The target was an SLH domain-containing protein from a Spirochaetales bacterium. Its binding site was a mostly helical surface that combined nonpolar side chains with acidic and other polar groups.

Target sequence: MRKSLVLLSVFLLTQLGQVFAQSNDLEDHFLAQKQADYATSAYFVLAAAGIVPATSTPEQAVSVLAGKHWGLPGTAQAAPITFGELSLLLMRAFQIPGGIFYTWFPNTRYAAHEIVYRGFVDSDWAPDRVLTPYETLQVLNAVLAWKDGRR

Starting minibinder, 90 residues: ETIEEAAEWYRRVSPDDPYKVLALLRLARAVIRVIEAYEAALADPGSSPEEREELRRRLERAREILTELRRESGSRILDQVIAAVDAALA

A model of the two together, with the target as the first chain:
Amino acid sequence: MRKSLVLLSVFLLTQLGQVFAQSNDLEDHFLAQKQADYATSAYFVLAAAGIVPATSTPEQAVSVLAGKHWGLPGTAQAAPITFGELSLLLMRAFQIPGGIFYTWFPNTRYAAHEIVYRGFVDSDWAPDRVLTPYETLQVLNAVLAWKDGRR
Amino acid sequence: ETIEEAAEWYRRVSPDDPYKVLALLRLARAVIRVIEAYEAALADPGSSPEEREELRRRLERAREILTELRRESGSRILDQVIAAVDAALA
């Protein structure tokens, strides 16, 4: 056999193994969205905070919110997540302190203001901004760095 | 996806990359699936001692990998995954 055919066979077997071993449809579907859906975004936040197991579904994660009384929707929907919703979810899940207004009125508007004020995003994003998957992960990753003491 | 493959991806993603959290959760999910398989094997009277021992060795290897990643990254979220492994091995 020619050595080129052996190398091609090894490469193809390696690619097939990666395909079968890398069946992570949730992350791939999320990254392909133009607008990050609420339920999957809530899953990433709650799993990263340790509130739900990493094996949870987005629907299970949102149903946990129904019992929390955090002022966030507790039903699975295909609706996009807003920056205000993500900010409130992050402040609740990671116990981020807010100012006096957030402490008395913990809502999406005051949460968004706090996330901007703390510098977790580099722009003055409005609470009703619909987020991309990248933007959602950007804010989540910044909060995780803060929680780990690297911020 | 194996624990080793997920760990290698996590190691290669920069700490500043927004995708770092995806790599972390994929690793955590891979570990939890082995924990669930081990606990299911322990609960199944038909499981073999060889199957239980193999799953235990995979969890012990996972703990070594997770501990090294924790030391390298400083990520406290890995502590939760390590604690889940320790609980399953107890």
């Amino acid at each position: 056999m020619r050595k080129s055919l052996v190398l091609l066979s090894v490469f193809l077997l390696t690619q097939l193994g990666q395909v079968f071993a890398q069946s992570n449809d949730l992350e791939d579907h999320f990254l392909a969205q133009k607008q990050a859906d609420y339920a999957t975004s809530a899953y990433f936040v709650l799993a990263a905070a340790g509130i739900v197991p990493a094996t949870s579904t987005p629907e299970q994660a949102v149903s946990v919110l129904a019992g929390k009384h955090w002022g966030l929707p507790g039903t699975a929907q295909a609706a996009p997540i807003t920056f205000g919703e993500l900010s409130l979810l992050l402040m609740r899940a990671f116990q981020i302190p807010g100012g006096i207004f957030y402490t008395w009125f913990p809502n999406t508007r005051y949460a968004a203001h706090e996330i901007v004020y703390r510098g977790f995003v580099d722009s003055d994003w409005a609470p009703d901004r619909v987020l991309t998957p990248y933007e959602t992960l950007q804010v989540l990753n910044a909060v995780l760095a803060w929680k780990d003491g690297r911020r | 996806e194996t624990i080793e493959e997920a760990a290698e991806w996590y190691r290669r993603v920069s700490p500043d990359d927004p995708y770092k959290v995806l790599a972390l959760l994929r690793l955590a999910r891979a570990v939890i699936r082995v924990i669930e398989a081990y606990e299911a094997a322990l609960a199944d009277p038909g499981s073999s001692p060889e199957e239980r021992e193999e799953l235990r060795r995979r969890l012990e290897r996972a703990r070594e990998i997770l501990t090294e990643l924790r030391r390298e990254s400083g990520s406290r979220i890995l502590d939760q995954v390590i604690a889940a492994v320790d609980a399953a091995l107890a």

Initially, binder helix 2 lay across target L31, F44, Y134 and L137 and reached E27 and T55, while binder helix 4 met target A48 and D148. All structures and binding effects were computed from modelled complexes, and none was measured.

## Variant 1: P18A

P18A was likely an improvement in predicted binding and was carried forward. Alanine, in helix 2, kept proline's packing against target Y134, L137 and Q138. Target N141 gained a backbone hydrogen bond with binder D17 and a contact with binder V21, suggesting a closer local fit.

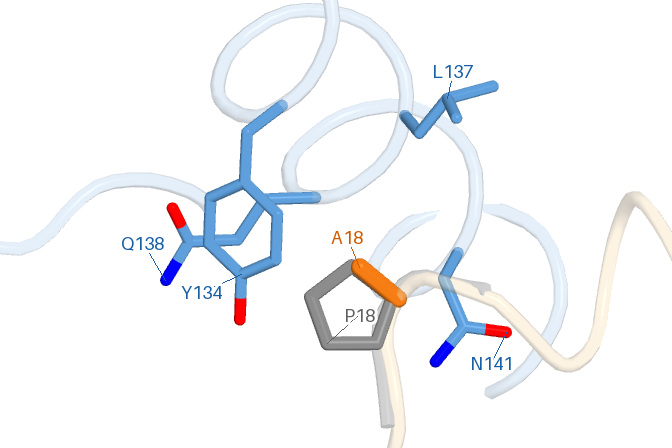
Binder edit P18A, with the old side chain in gray, the new one in orange, and target Y134, L137, Q138 and N141 in blue. Throughout, dashed lines are the polar contacts of just the one model drawn; the discussion ignores those that don't recur across predictions.

## Variant 2: E1Q+Q80R

Tighter binding was computed for E1Q+Q80R, and both edits were kept. Binder position 1 still only grazed target N24. In helix 4, glutamine had brushed target A49 and G50, whereas arginine rested on G50 and hydrogen-bonded to the target A48 backbone. Its longer reach may have helped, although the edits were not separated.

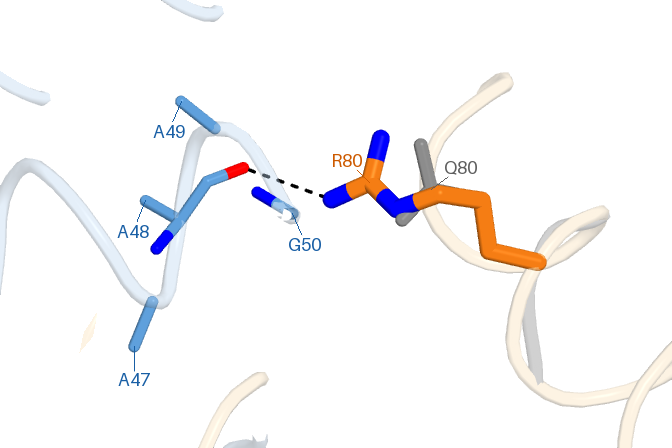
Q80R beside target A48, A49 and G50, with the old binder superimposed on the new pose.

## Variant 3: E39L+L42M

With E39L+L42M, binding was expected to persist unchanged, and the pair was not adopted. Neither helix 2 position engaged the target steadily before or after, although binder I77 gained contact with target A48.

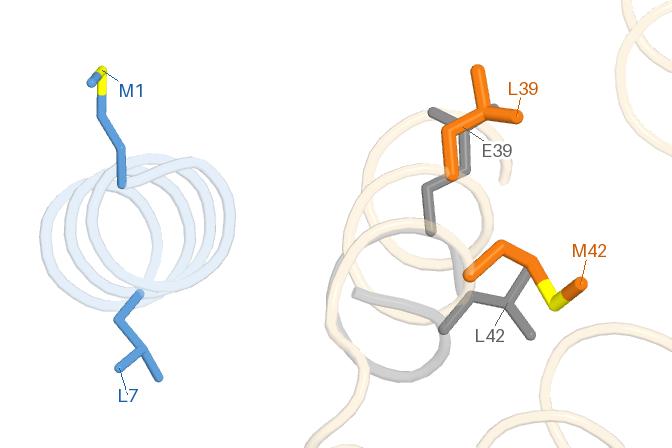
E39L+L42M, shown with target M1 and L7.

## Variant 4: L22Y+R80I

The L22Y+R80I variant was predicted to perform far worse than the best design so far and was discarded. Binder L22 had nestled among target E27, L31, F44 and L137, and binder R80 had bonded to the target backbone. The new complex could not be modelled reliably, so crowding by the larger tyrosine remained only a possibility.

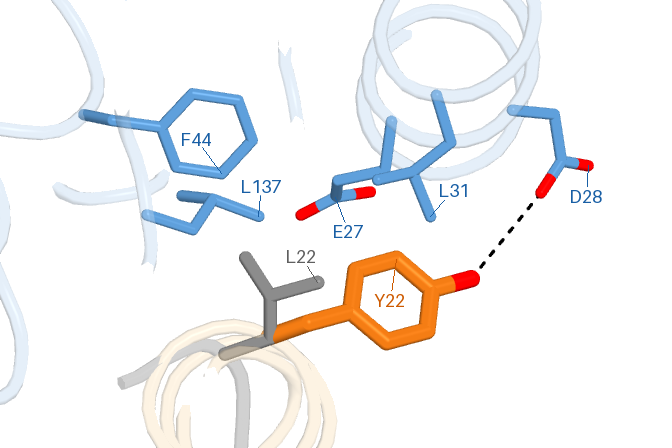
L22Y, shown with target E27, L31, F44 and L137.

## Variant 5: E36S

E36S was predicted to be neutral for binding and was not retained. Neither glutamate nor serine made lasting target contact from this helix 2 position, which probably explained the tolerance.

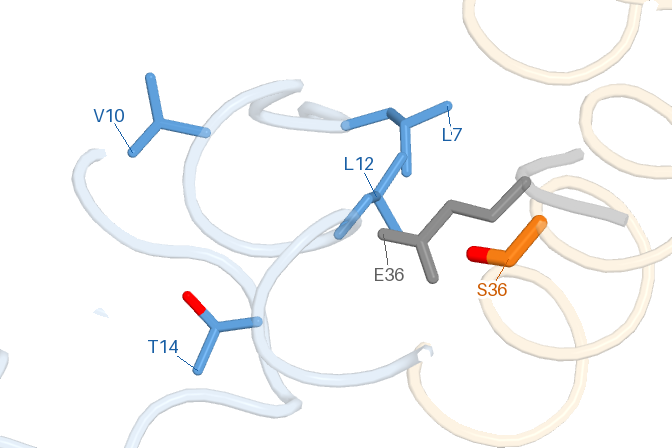
E36S, shown with target L7, V10, L12 and T14.

## Variant 6: R80W

R80W likely made no difference to predicted binding, so arginine stayed. Tryptophan still lay against target G50 but lacked the hydrogen bond to A48. Elsewhere, binder L22 lost target L31, while binder V21, E36 and I77 gained contacts with target L137, T55 and D148, respectively. These changes may have offset one another.

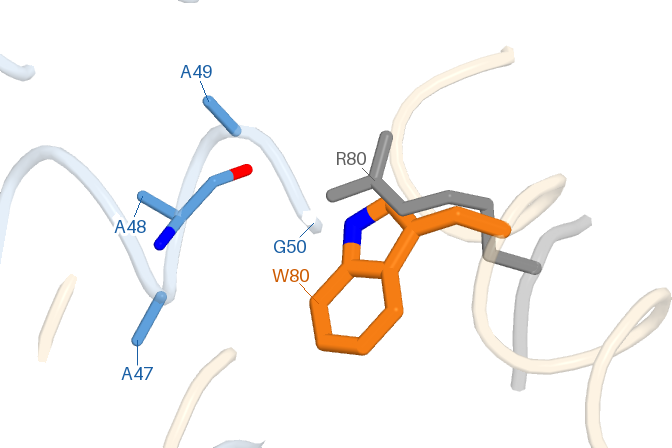
R80W beside target A48, A49 and G50.

## Variant 7: Y19I+L22K+R80Q

Far weaker binding was computed for Y19I+L22K+R80Q, and the set was rejected. Binder Y19 and L22 had both covered target L31, and binder R80 had bonded to target A48. No dependable placement emerged for the variant. Burying a charged lysine among nonpolar residues could have been costly, but the other edits may have contributed.

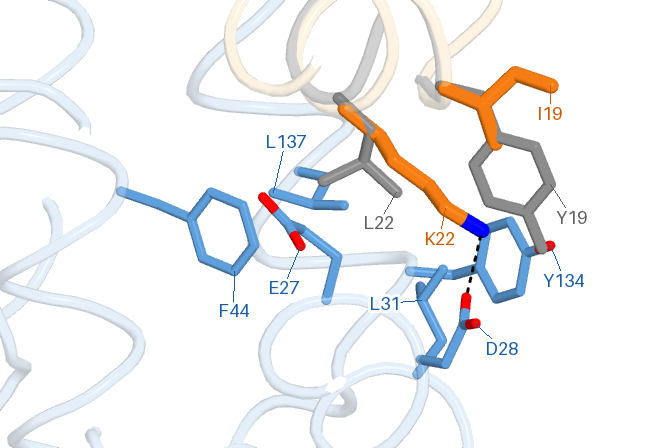
Y19I+L22K, shown with target E27, L31, F44, Y134 and L137.

## Variant 8: A18L+R29M

With A18L+R29M, binding was expected to weaken greatly, and neither edit was kept. Binder A18 had fitted against target Y134, L137 and Q138, while binder R29 had formed a salt bridge with target E27 and a hydrogen bond with Y43. Leucine added bulk and methionine removed a charge. Either could have mattered, but the resulting complex was too uncertain to tell.

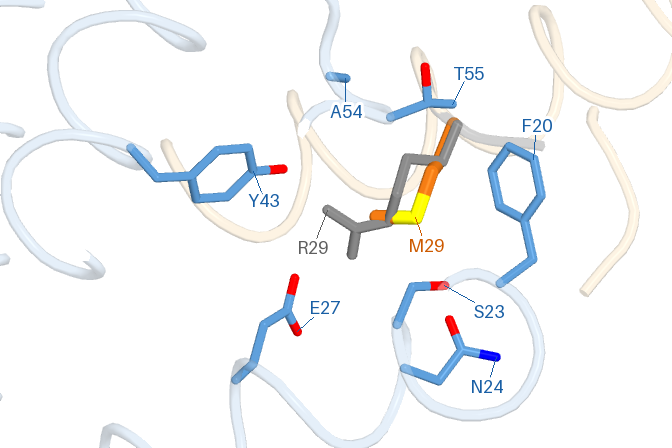
R29M, shown with target S23, E27, Y43, A54 and T55.

## Variant 9: D17Q+L22F

In the predictions, D17Q+L22F performed far worse than the best design so far and was dropped. Binder loop position 17 retained its backbone hydrogen bond with target N141, and phenylalanine touched the same target residues as leucine had. The contacts therefore did not explain the loss, although a rigid ring might have fitted less comfortably.

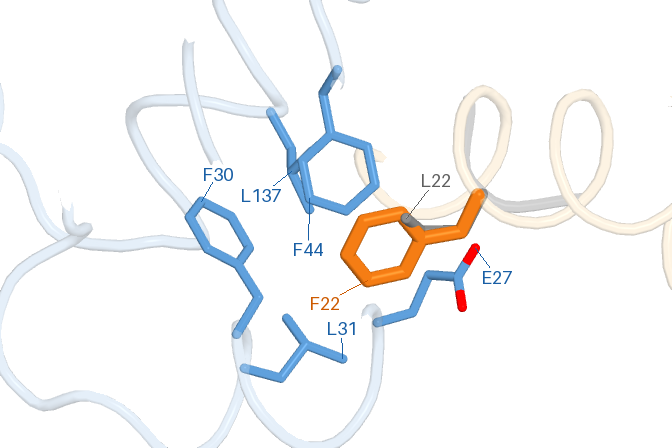
L22F among target E27, F30, L31, F44 and L137.

## Variant 10: E39S+A40L

E39S+A40L was predicted to be neutral for binding and was set aside. Both helix 2 positions remained without steady target contact. Binder R29 lost its packing against target S23, apparently at little cost.

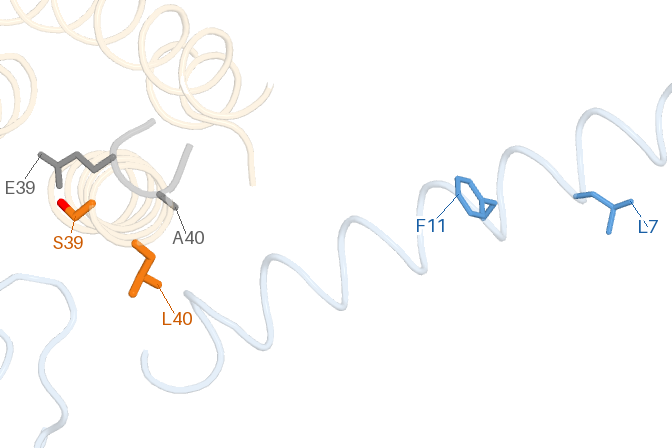
E39S+A40L, shown with target L7 and F11.

## Variant 11: E39K+A43W+R80S

E39K+A43W+R80S was likely a major setback for predicted binding and was not adopted. Binder positions 39 and 43 had no stable target contact in either form, while the short serine gave up arginine's contacts with target A48 and G50. That loss was a plausible cause, though indirect effects of the helix 2 edits could not be excluded.

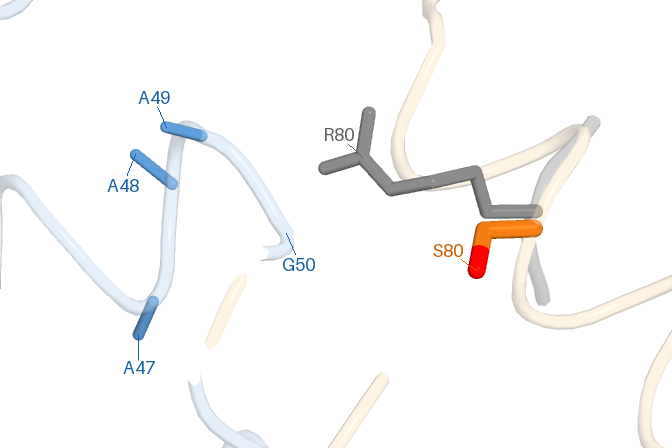
R80S, shown with target A48, A49 and G50.

## Variant 12: Y19D

Weaker binding was computed for Y19D, so tyrosine was retained. Its ring had rested on target L31, whereas aspartate made no persistent contact; binder R29 also lost target S23. A short, charged side chain presumably could not cover this nonpolar surface.

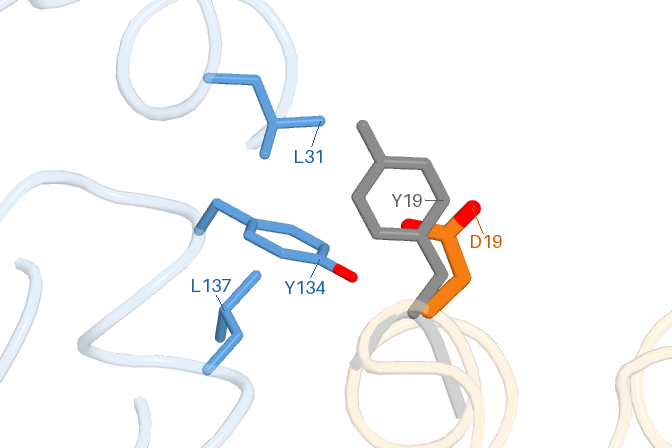
Y19D, shown with target L31, Y134 and L137.

## Variant 13: A18P+A30Q+I32S

With A18P+A30Q+I32S, binding was expected to strengthen, and all three helix 2 edits were carried forward. The restored proline touched the same target residues as alanine, and binder position 30 stayed out of steady contact. Isoleucine had packed against target T55, whereas serine only skimmed A54 and T55.

Binder E36 now packed against and hydrogen-bonded to target T55, and binder L25 reached target A48. The smaller serine may have made room for this arrangement, but no edit was isolated. Since P18A alone had been favorable earlier, the gain did not establish a preference for proline.

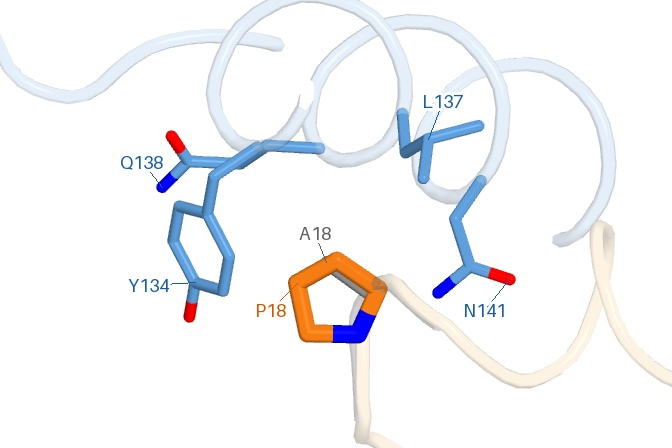
A18P beside target Y134, L137, Q138 and N141, with the old binder superimposed on the new pose.

## Variant 14: Q1E+R58Q

The Q1E+R58Q variant was predicted to perform on par with the best design so far and was not kept. Glutamate brought the previously unengaged binder terminus near the like charge of target D25, with no evident net penalty. Binder position 58, in helix 3, remained outside the interface.

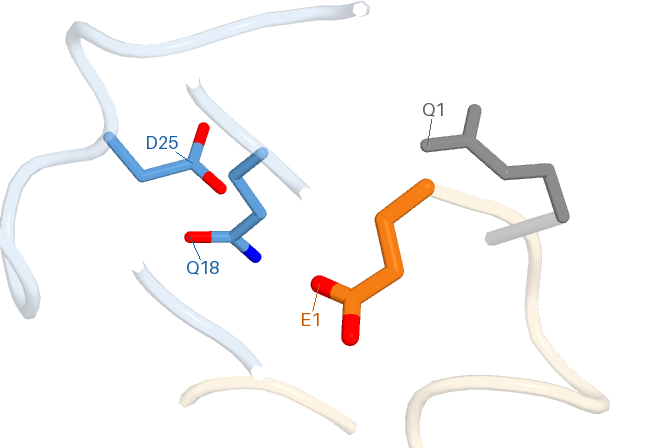
Q1E with target Q18 and D25, the old binder superimposed on the new pose.

## Variant 15: L25Q+G74P

L25Q+G74P was predicted to be neutral for binding and was not adopted. Leucine had packed against target F44, A47 and A48. Glutamine kept the F44 and A48 contacts and hydrogen-bonded to their backbones, perhaps repaying the cost of burying its amide. The loop proline lightly touched target D148, where glycine had made no steady contact.

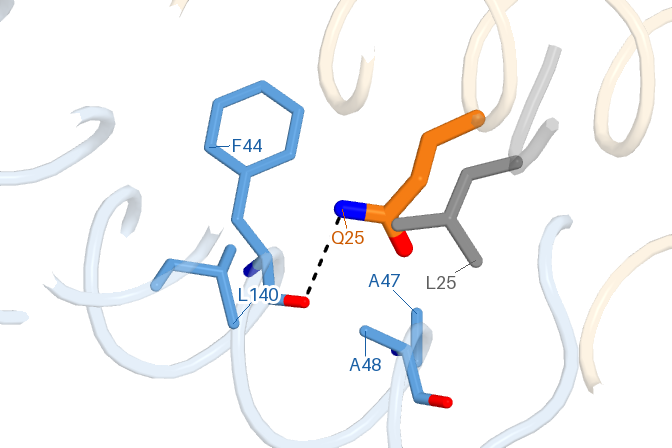
L25Q beside target F44, A47, A48 and L140.

## Variant 16: L25Q+R29Y+G74P

L25Q+R29Y+G74P was likely a large setback for predicted binding and was rejected. The binder shifted, and tyrosine hydrogen-bonded to the target V19 backbone in place of arginine's salt bridge with target E27. Binder Q25 touched only target A47, while binder P74 formed a backbone hydrogen bond with target R150. Because L25Q+G74P had been neutral, R29Y was implicated in this background, probably through the lost charge pairing or the ring's bulk.

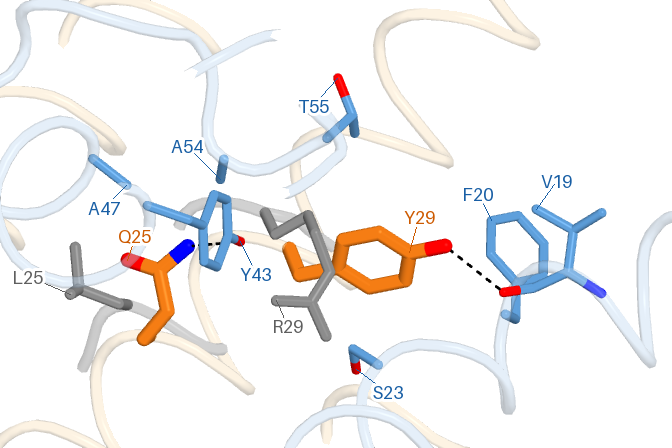
L25Q+R29Y, shown with target V19, S23, A47, A54 and T55.

## The final design

Variant 13 was the best overall and was predicted to bind far better than the start, with a confidently modelled interface. Its net edits were E1Q+A30Q+I32S+Q80R.

Final sequence: QTIEEAAEWYRRVSPDDPYKVLALLRLARQVSRVIEAYEAALADPGSSPEEREELRRRLERAREILTELRRESGSRILDRVIAAVDAALA

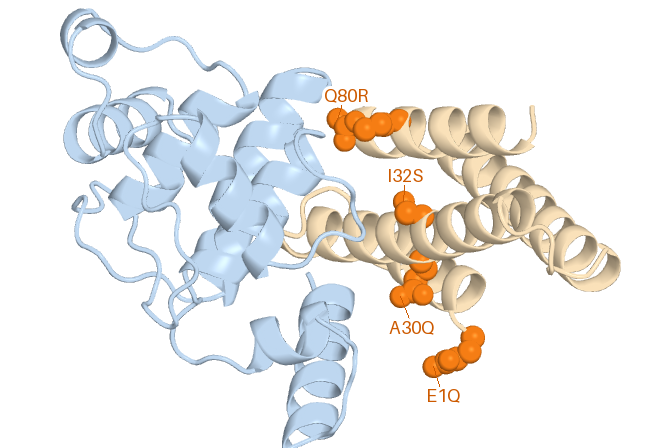
The final complex, with the target in pale blue, the binder in pale orange and side chains differing from the start as orange spheres.

## What the predictions favored

The predictions favored a largely nonpolar face on binder helix 2. This meant compact proline or alanine at position 18 against target Y134, L137 and Q138, tyrosine at 19 over target L31, and leucine at 22 against target L31, F44 and L137. Binder V21, never edited, covered target L140 and L144. Position 25 accepted leucine or, alongside G74P, a glutamine that bonded to the target backbone.

Around this face, the favored design paired binder R29 and R26 with target E27 and D25, respectively, and binder E36 with target T55, near a small serine at binder position 32. On helix 4, R76 met target D148 and binder I77 covered target A48 and L144. Position 80 did best with a large side chain, arginine or tryptophan, that reached target G50.

The predictions argued against aspartate at binder position 19. They also disfavored every variant that replaced binder L22 or R29, put leucine at 18, or put isoleucine, glutamine or serine in place of R80, although those edits always came with others. Variants confined to positions without target contact brought no predicted gain.